# Side-chain swaps in a minibinder against ribosomal protein S18-alanine N-acetyltransferase

The starting design is a 91-residue minibinder that lays its second helix against ribosomal protein S18-alanine N-acetyltransferase from Bacillota. All structures and binding outcomes here are computer predictions, not measurements.

Target sequence: MFKIRKMIYSDIDLISELERKIFKNPWSYESFKSALNNEYAHYFVVEKNNDLIGYFGMIIVLDECQIHNIGIIEEEQNQGYGNKIMQYIVDYCKENNIKYISLEVREYNFKAIHLYSKFGFKKMSRINGYYTNPSEDGLLMRLDIGEKFERIENSSYRNVM

Starting design: MKGLNLEILYTNKKGNFRESKIDRDGVRAIDSEGNPVLSDEEIKQIEKIAEKYYNAEPEKQIDMFAAFKFYLSGKITIEELEEKLEEIDKQ

Structure prediction before any mutation:
Amino acid sequence: MFKIRKMIYSDIDLISELERKIFKNPWSYESFKSALNNEYAHYFVVEKNNDLIGYFGMIIVLDECQIHNIGIIEEEQNQGYGNKIMQYIVDYCKENNIKYISLEVREYNFKAIHLYSKFGFKKMSRINGYYTNPSEDGLLMRLDIGEKFERIENSSYRNVM
Amino acid sequence: MKGLNLEILYTNKKGNFRESKIDRDGVRAIDSEGNPVLSDEEIKQIEKIAEKYYNAEPEKQIDMFAAFKFYLSGKITIEELEEKLEEIDKQ
Repeated sequence: MFKIRKMIYSDIDLISELERKIFKNPWSYESFKSALNNEYAHYFVVEKNNDLIGYFGMIIVLDECQIHNIGIIEEEQNQGYGNKIMQYIVDYCKENNIKYISLEVREYNFKAIHLYSKFGFKKMSRINGYYTNPSEDGLLMRLDIGEKFERIENSSYRNVM
Repeated sequence: MKGLNLEILYTNKKGNFRESKIDRDGVRAIDSEGNPVLSDEEIKQIEKIAEKYYNAEPEKQIDMFAAFKFYLSGKITIEELEEKLEEIDKQ
């Protein structure tokens, strides 16, 4: 049974362990603890059959959301959870009157880029050497989920609800 | 920590998006007339105080990121941003 719920302090030990398996530069226990105490940080855990299989977090300031990380343990990847997590994030942001969602991704991670593009994210910038191990440029991608009538290249906007 | 990139987050000071294209250098937002939104002075100040952000402990980076977002959205001045970052750094 797949479930998304808010992260709580008792999750941090297991989440820190997962973080070290998933990422080369993992957050520490104290970083997660600090995030749970921070008004801008919104962190969630992903469960399957009551086991923690991943987490994701976002930083929300004013009407903008920056996705921090989406991490799922390797053996649970490619099960369609990316789509479910992204849908949850978009719905959460809509419910909180967020207009922009941004994320970073490795420029050659075509699978992830395809997923984000399917949700309407667009490439905004390239960041030279953003990732390490191996070295790779990053892409900043953004989804506009509010009313958009101020885009310069497109003087015609659609309300996407 | 990764994921808190300041390069494309600049909007004009009124918060309107004037960019739909990727600036090669990543730090230069331009308005609809092709002019830089930020002065060279502002860019130098932002680059200087962004070093403080990238070198900060992860525990402080969320609050610093938020301060940058308030500045980029026009809610605070660059001087107020710099003061806020100093306060966070000393915590």

Helix 2 of the binder covers a largely hydrophobic surface, with I62, F65, A66 and F70 spread over target Y40, I59, V61 and L62. Alongside them, binder D63 hydrogen-bonds to target N38, and binder K69 forms a salt bridge with target E64. The N-terminal loop reaches target H68, I127 and Y130, while the first two strands touch target L140 and S125.

## The N-terminal loop and helix 2

If K2R, I62S and F65L are applied together, predicted binding falls far below that of the starting design. Before the swaps, binder K2 lies against target Y130, I62 against target A35, N38 and I59, and F65 against target I59 and Q66. The variant cannot be placed reliably, so its contacts are unknown. Loss of hydrophobic bulk from helix 2 is a plausible cause, but no single swap can be blamed.

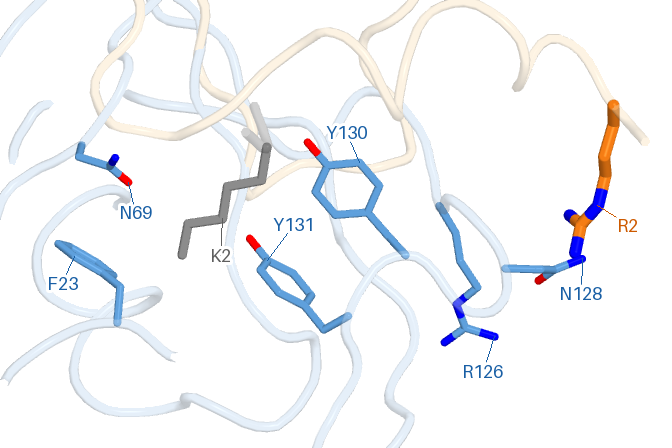
K2R laid onto the earlier pose, with the old side chain in gray, the new one in orange and target residues, including R126, N128 and Y130, in blue. Here and below, any dashes link polar atoms that lie close in one sampled model; the text follows the consensus of the predictions, so the two can differ.

With D63T in helix 2, the binder is predicted to hold the target far more loosely. The aspartate hydrogen-bonds to target N38, whereas the threonine variant has no dependable pose. A neutral, branched side chain with shorter reach probably cannot replace the carboxylate.

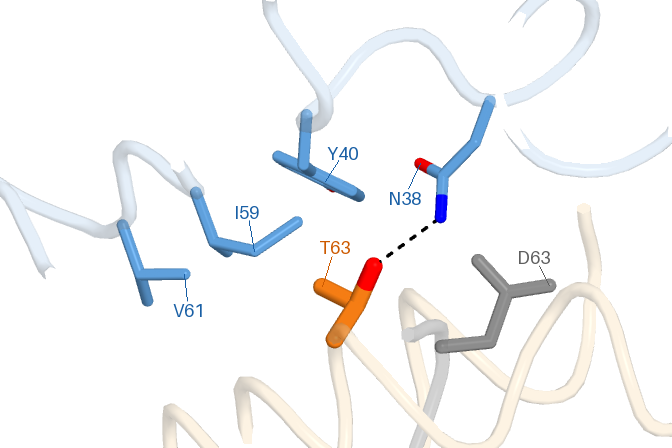
D63T beside target N38, Y40, I59 and V61.

The variant combining M1F, E19I and E59R is expected to bind about as well as the starting design. Binder F1 keeps the methionine's contact with target H68 and adds W27 and I59. In helix 2, R59 only grazes target S34, where the glutamate rests, and position 19 on strand 2 has no lasting contact in either form. The pose shifts and binder I8 leaves target L140, so gains and losses may cancel. The swaps are not kept.

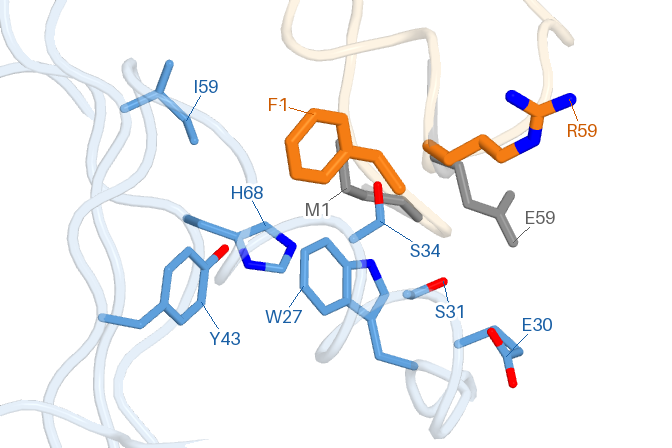
M1F and E59R with target residues including W27, S34, I59 and H68.

The effect of M1A, E59S and A66S together is to lower predicted affinity. In a shifted pose, binder residue 1 trades target H68 for F23 and N69, and S59 scarcely reaches target S34. Binder S66 still meets target Y40 and V61, but its hydroxyl may suit that nonpolar site less well than alanine does.

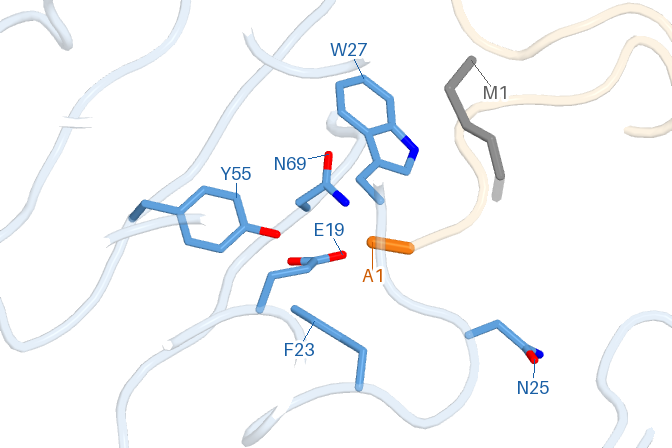
M1A near target F23, W27 and N69, with the old binder laid onto the new pose.

Predicted binding after M1A alone is essentially unchanged. The pose shifts and the alanine loses target H68 without finding a steady partner, which suggests that the methionine is dispensable. The preceding loss therefore more likely involves E59S, A66S or the combination. The starting design remains the best so far.

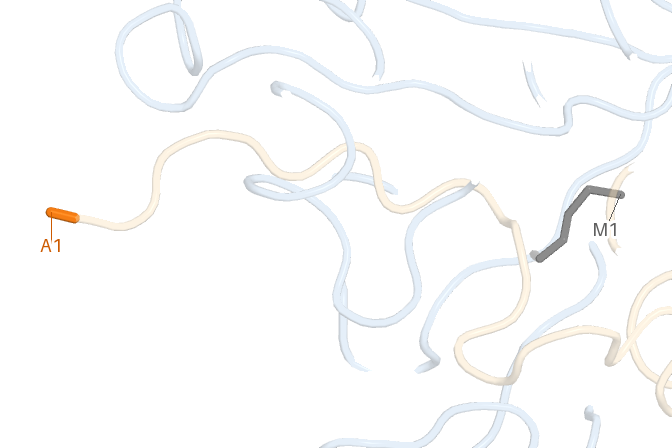
M1A with the old binder laid onto the new pose and no target residue close enough to draw.

## Strand 1 and the salt bridge of helix 2

If L9Q is made on strand 1, predicted binding goes up. The leucine has no stable contact, but the glutamine, in a different pose, lies against target Q66, S102, E104 and L140. It hydrogen-bonds to S102, E104 and the backbone of L103, and its own backbone bonds to Q66. An amide can both donate and accept hydrogen bonds, which appears to suit this polar patch. L9Q is carried forward.

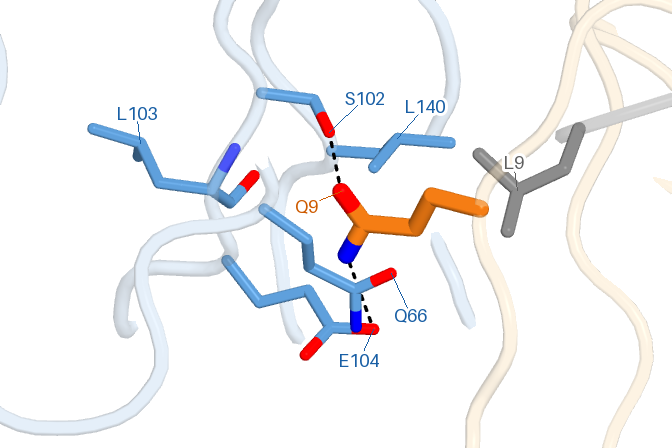
L9Q among target Q66, S102, L103, E104 and L140.

With K69R added in helix 2, the binder is expected to hold the target more loosely than the best design so far. The lysine's salt bridge to target E64 gives way to hydrogen bonds with Q66 and the backbone of V61 and E64, and binder F65 loses contact with target V61. Although the charge is conserved, the broader guanidinium group seems to cost more in ion pairing and packing than its new bonds return. K69 stays.

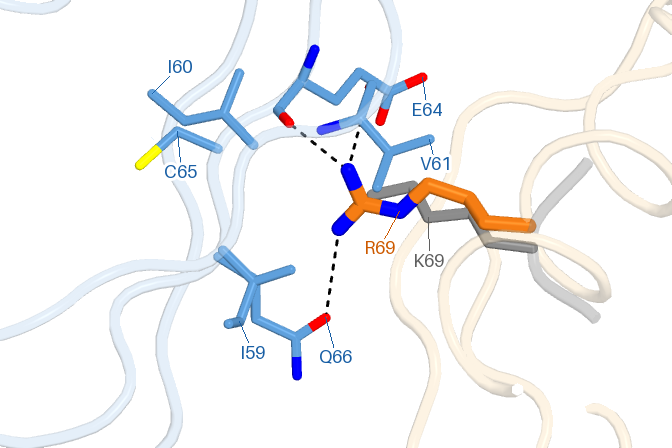
K69R with target residues including V61, E64 and Q66.

## The loop at position 32 and the strands

The S32W variant is predicted to bind more avidly than the best design so far. Serine in this binder loop touches only target S125, while tryptophan spreads over M124, S125 and R126. The large ring probably buries more of this stretch of the target. S32W joins L9Q.

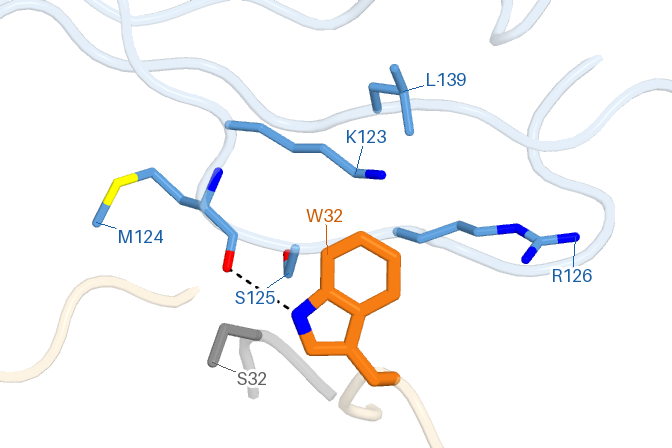
S32W near target M124, S125 and R126, with the old binder laid onto the new pose.

The joint effect of N12S, E19W and the reversion W32S is to raise predicted affinity again. On strand 2, binder E19 touches target I127 and sits against the like charge of target E104, whereas W19 lies on target I127, Y130 and L140. Binder S32 gives up the tryptophan's packing and makes a backbone hydrogen bond to target S125, and position 12 on strand 1 has no steady contact before or after. Elsewhere, binder E7 is no longer close to the charge of target E104, while Q9 loses its hydrogen bond to target S102 and binder F17 its contact with that serine.

Trading charge repulsion for aromatic packing at position 19 is the likeliest explanation, though no design isolates it. E19I, part of an earlier neutral combination, was modelled in a pose where this position had no steady partner. All three swaps are carried forward.

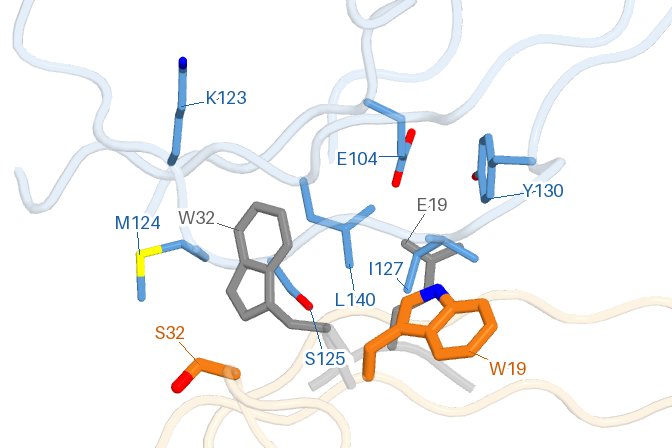
E19W and W32S with target residues including E104, S125, I127, Y130 and L140.

## The phenylalanines of helix 2

Predicted binding after F70L is greatly reduced. The phenylalanine spans target Y40, V61 and L62, but the leucine reaches only V61 and L62, and the pose shifts. Hydrophobic character alone seems insufficient here without a ring that extends to Y40. F70 is retained.

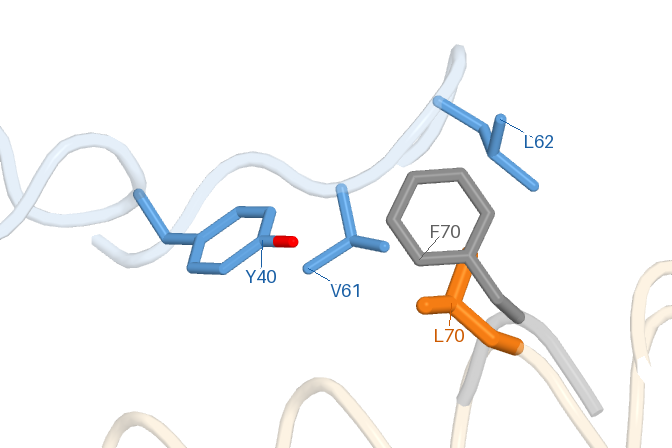
F70L against target Y40, V61 and L62.

If F65T is applied, computed binding drops steeply. The phenylalanine covers target I59, V61 and Q66, whereas the small, more polar threonine makes no lasting contact. Binder Q9 also loses its backbone hydrogen bond to target Q66, suggesting that the ring helps seat strand 1 as well as the helix. The swap is dropped.

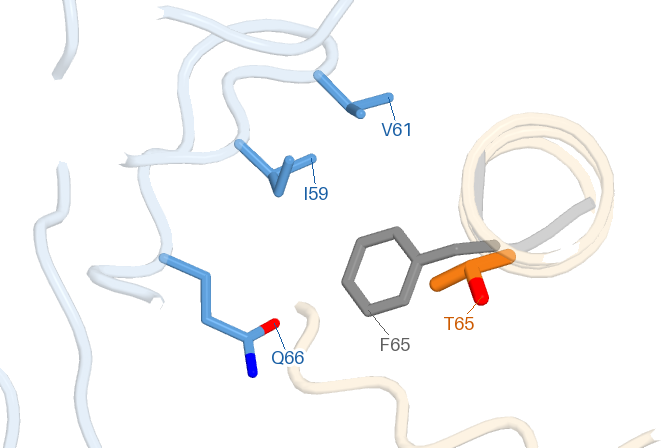
F65T beside target I59, V61 and Q66.

## Position 7 on strand 1

With E7G, the binder is predicted to hold the target far more loosely than the best design so far. Binder E7 makes a backbone hydrogen bond to target Q66 and both touches and hydrogen-bonds to target Y130. Glycine keeps none of these contacts, and the binder takes a different pose. Removing the side chain forfeits the link to Y130, and the added flexibility may also loosen the strand.

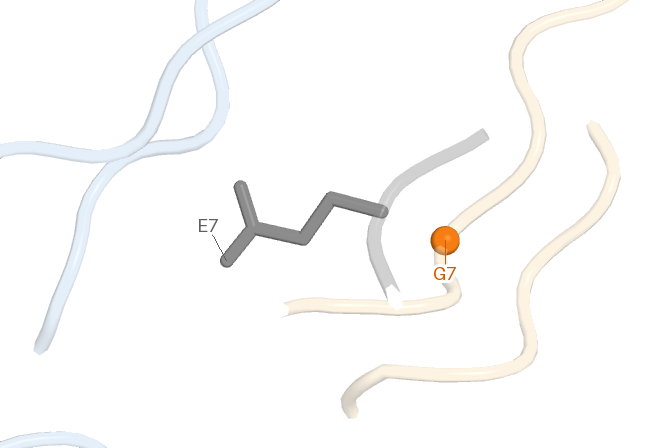
E7G with the old binder laid onto the new pose and no target residue near enough to show.

The E7Y variant is also expected to bind far less avidly. The tyrosine only brushes target Q66 and E104, the pose shifts, and binder F17 comes away from target L140. Since both a minimal and a bulky replacement fare poorly, the site appears to depend on the shape and hydrogen bonding of glutamate. E7 stays.

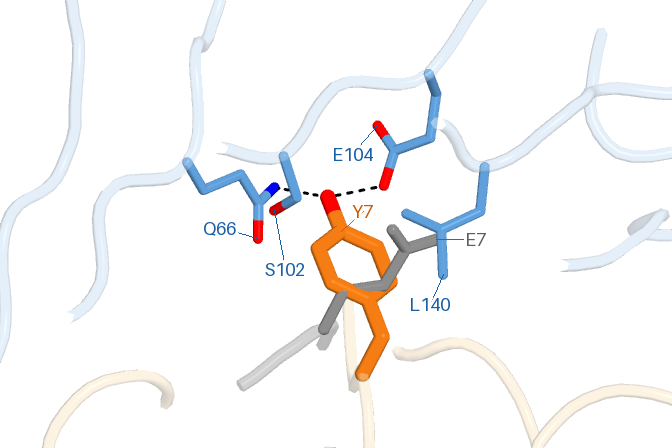
E7Y near target Q66, S102, E104 and L140, with the old binder laid onto the new pose.

## The margins of the helix 2 contact

Making I62V leaves predicted affinity about the same. Valine, one carbon smaller, loses target A35 but keeps N38 and I59. The contact with A35 thus seems to matter little while a branched nonpolar side chain occupies the site. The best design so far keeps isoleucine.

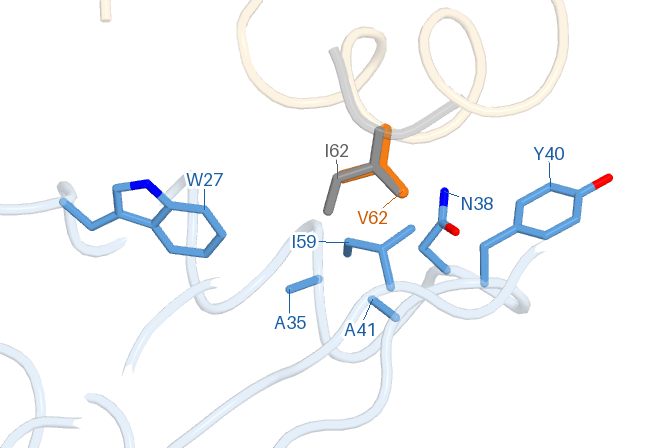
I62V with target residues including A35, N38, Y40 and I59.

Modelled binding after S73Y is sharply reduced. The serine hardly meets target L62, whereas the tyrosine rests on L62 and E64 and hydrogen-bonds to E64. The pose shifts, however, and although binder I62 gains target Y40, binder E7 moves close to the like charge of target E104. Binder Q9 also loses its hydrogen bonds to target Q66 and L103 and its packing against L140. The added bulk seems to gain local contacts at the expense of strand 1, and the swap is not kept.

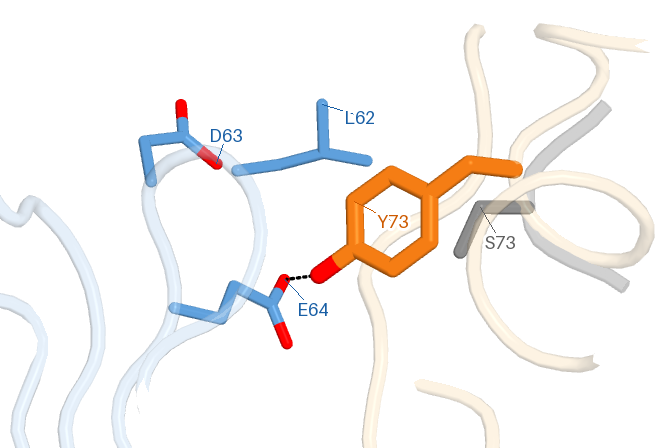
S73Y beside target L62, D63 and E64.

## The whole interface

The best design overall differs from the start by L9Q, N12S and E19W. It is predicted to bind far better than the starting design, and its interface is modelled with confidence.

Final design: MKGLNLEIQYTSKKGNFRWSKIDRDGVRAIDSEGNPVLSDEEIKQIEKIAEKYYNAEPEKQIDMFAAFKFYLSGKITIEELEEKLEEIDKQ

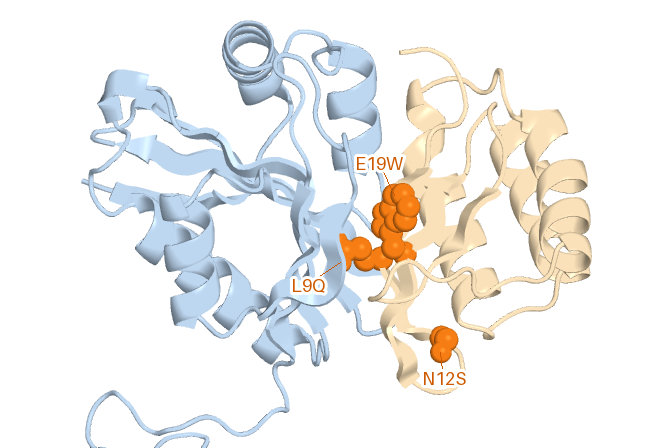
The final complex, with the target in pale blue, the binder in pale orange and the side chains changed by L9Q, N12S and E19W as orange spheres.

The predictions favor a helix that covers target Y40, I59, V61 and L62 with phenylalanines at binder positions 65 and 70, supported by isoleucine or valine at 62. Alanine at 66 is the cautious choice, since serine appears only in a combined swap. Beside this patch, they favor aspartate at 63 for target N38 and lysine at 69 for target E64.

On the binder's strands, the predictions favor glutamate at 7 for target Y130 and glutamine at 9 for the polar groups of target Q66, L103 and E104. Tryptophan at 19, over target I127, Y130 and L140, probably helps as well. Position 1 appears tolerant in the starting pose, and tryptophan at 32 helps in the L9Q design but is untested alongside W19.

The changes to avoid are shrinking the helix's aromatic side chains, disturbing its polar pairings, replacing E7 with glycine or tyrosine, and probably bringing negative charge close to target E104. Extra bulk at position 73 is also disfavored, apparently because new contacts there do not make up for unseating strand 1.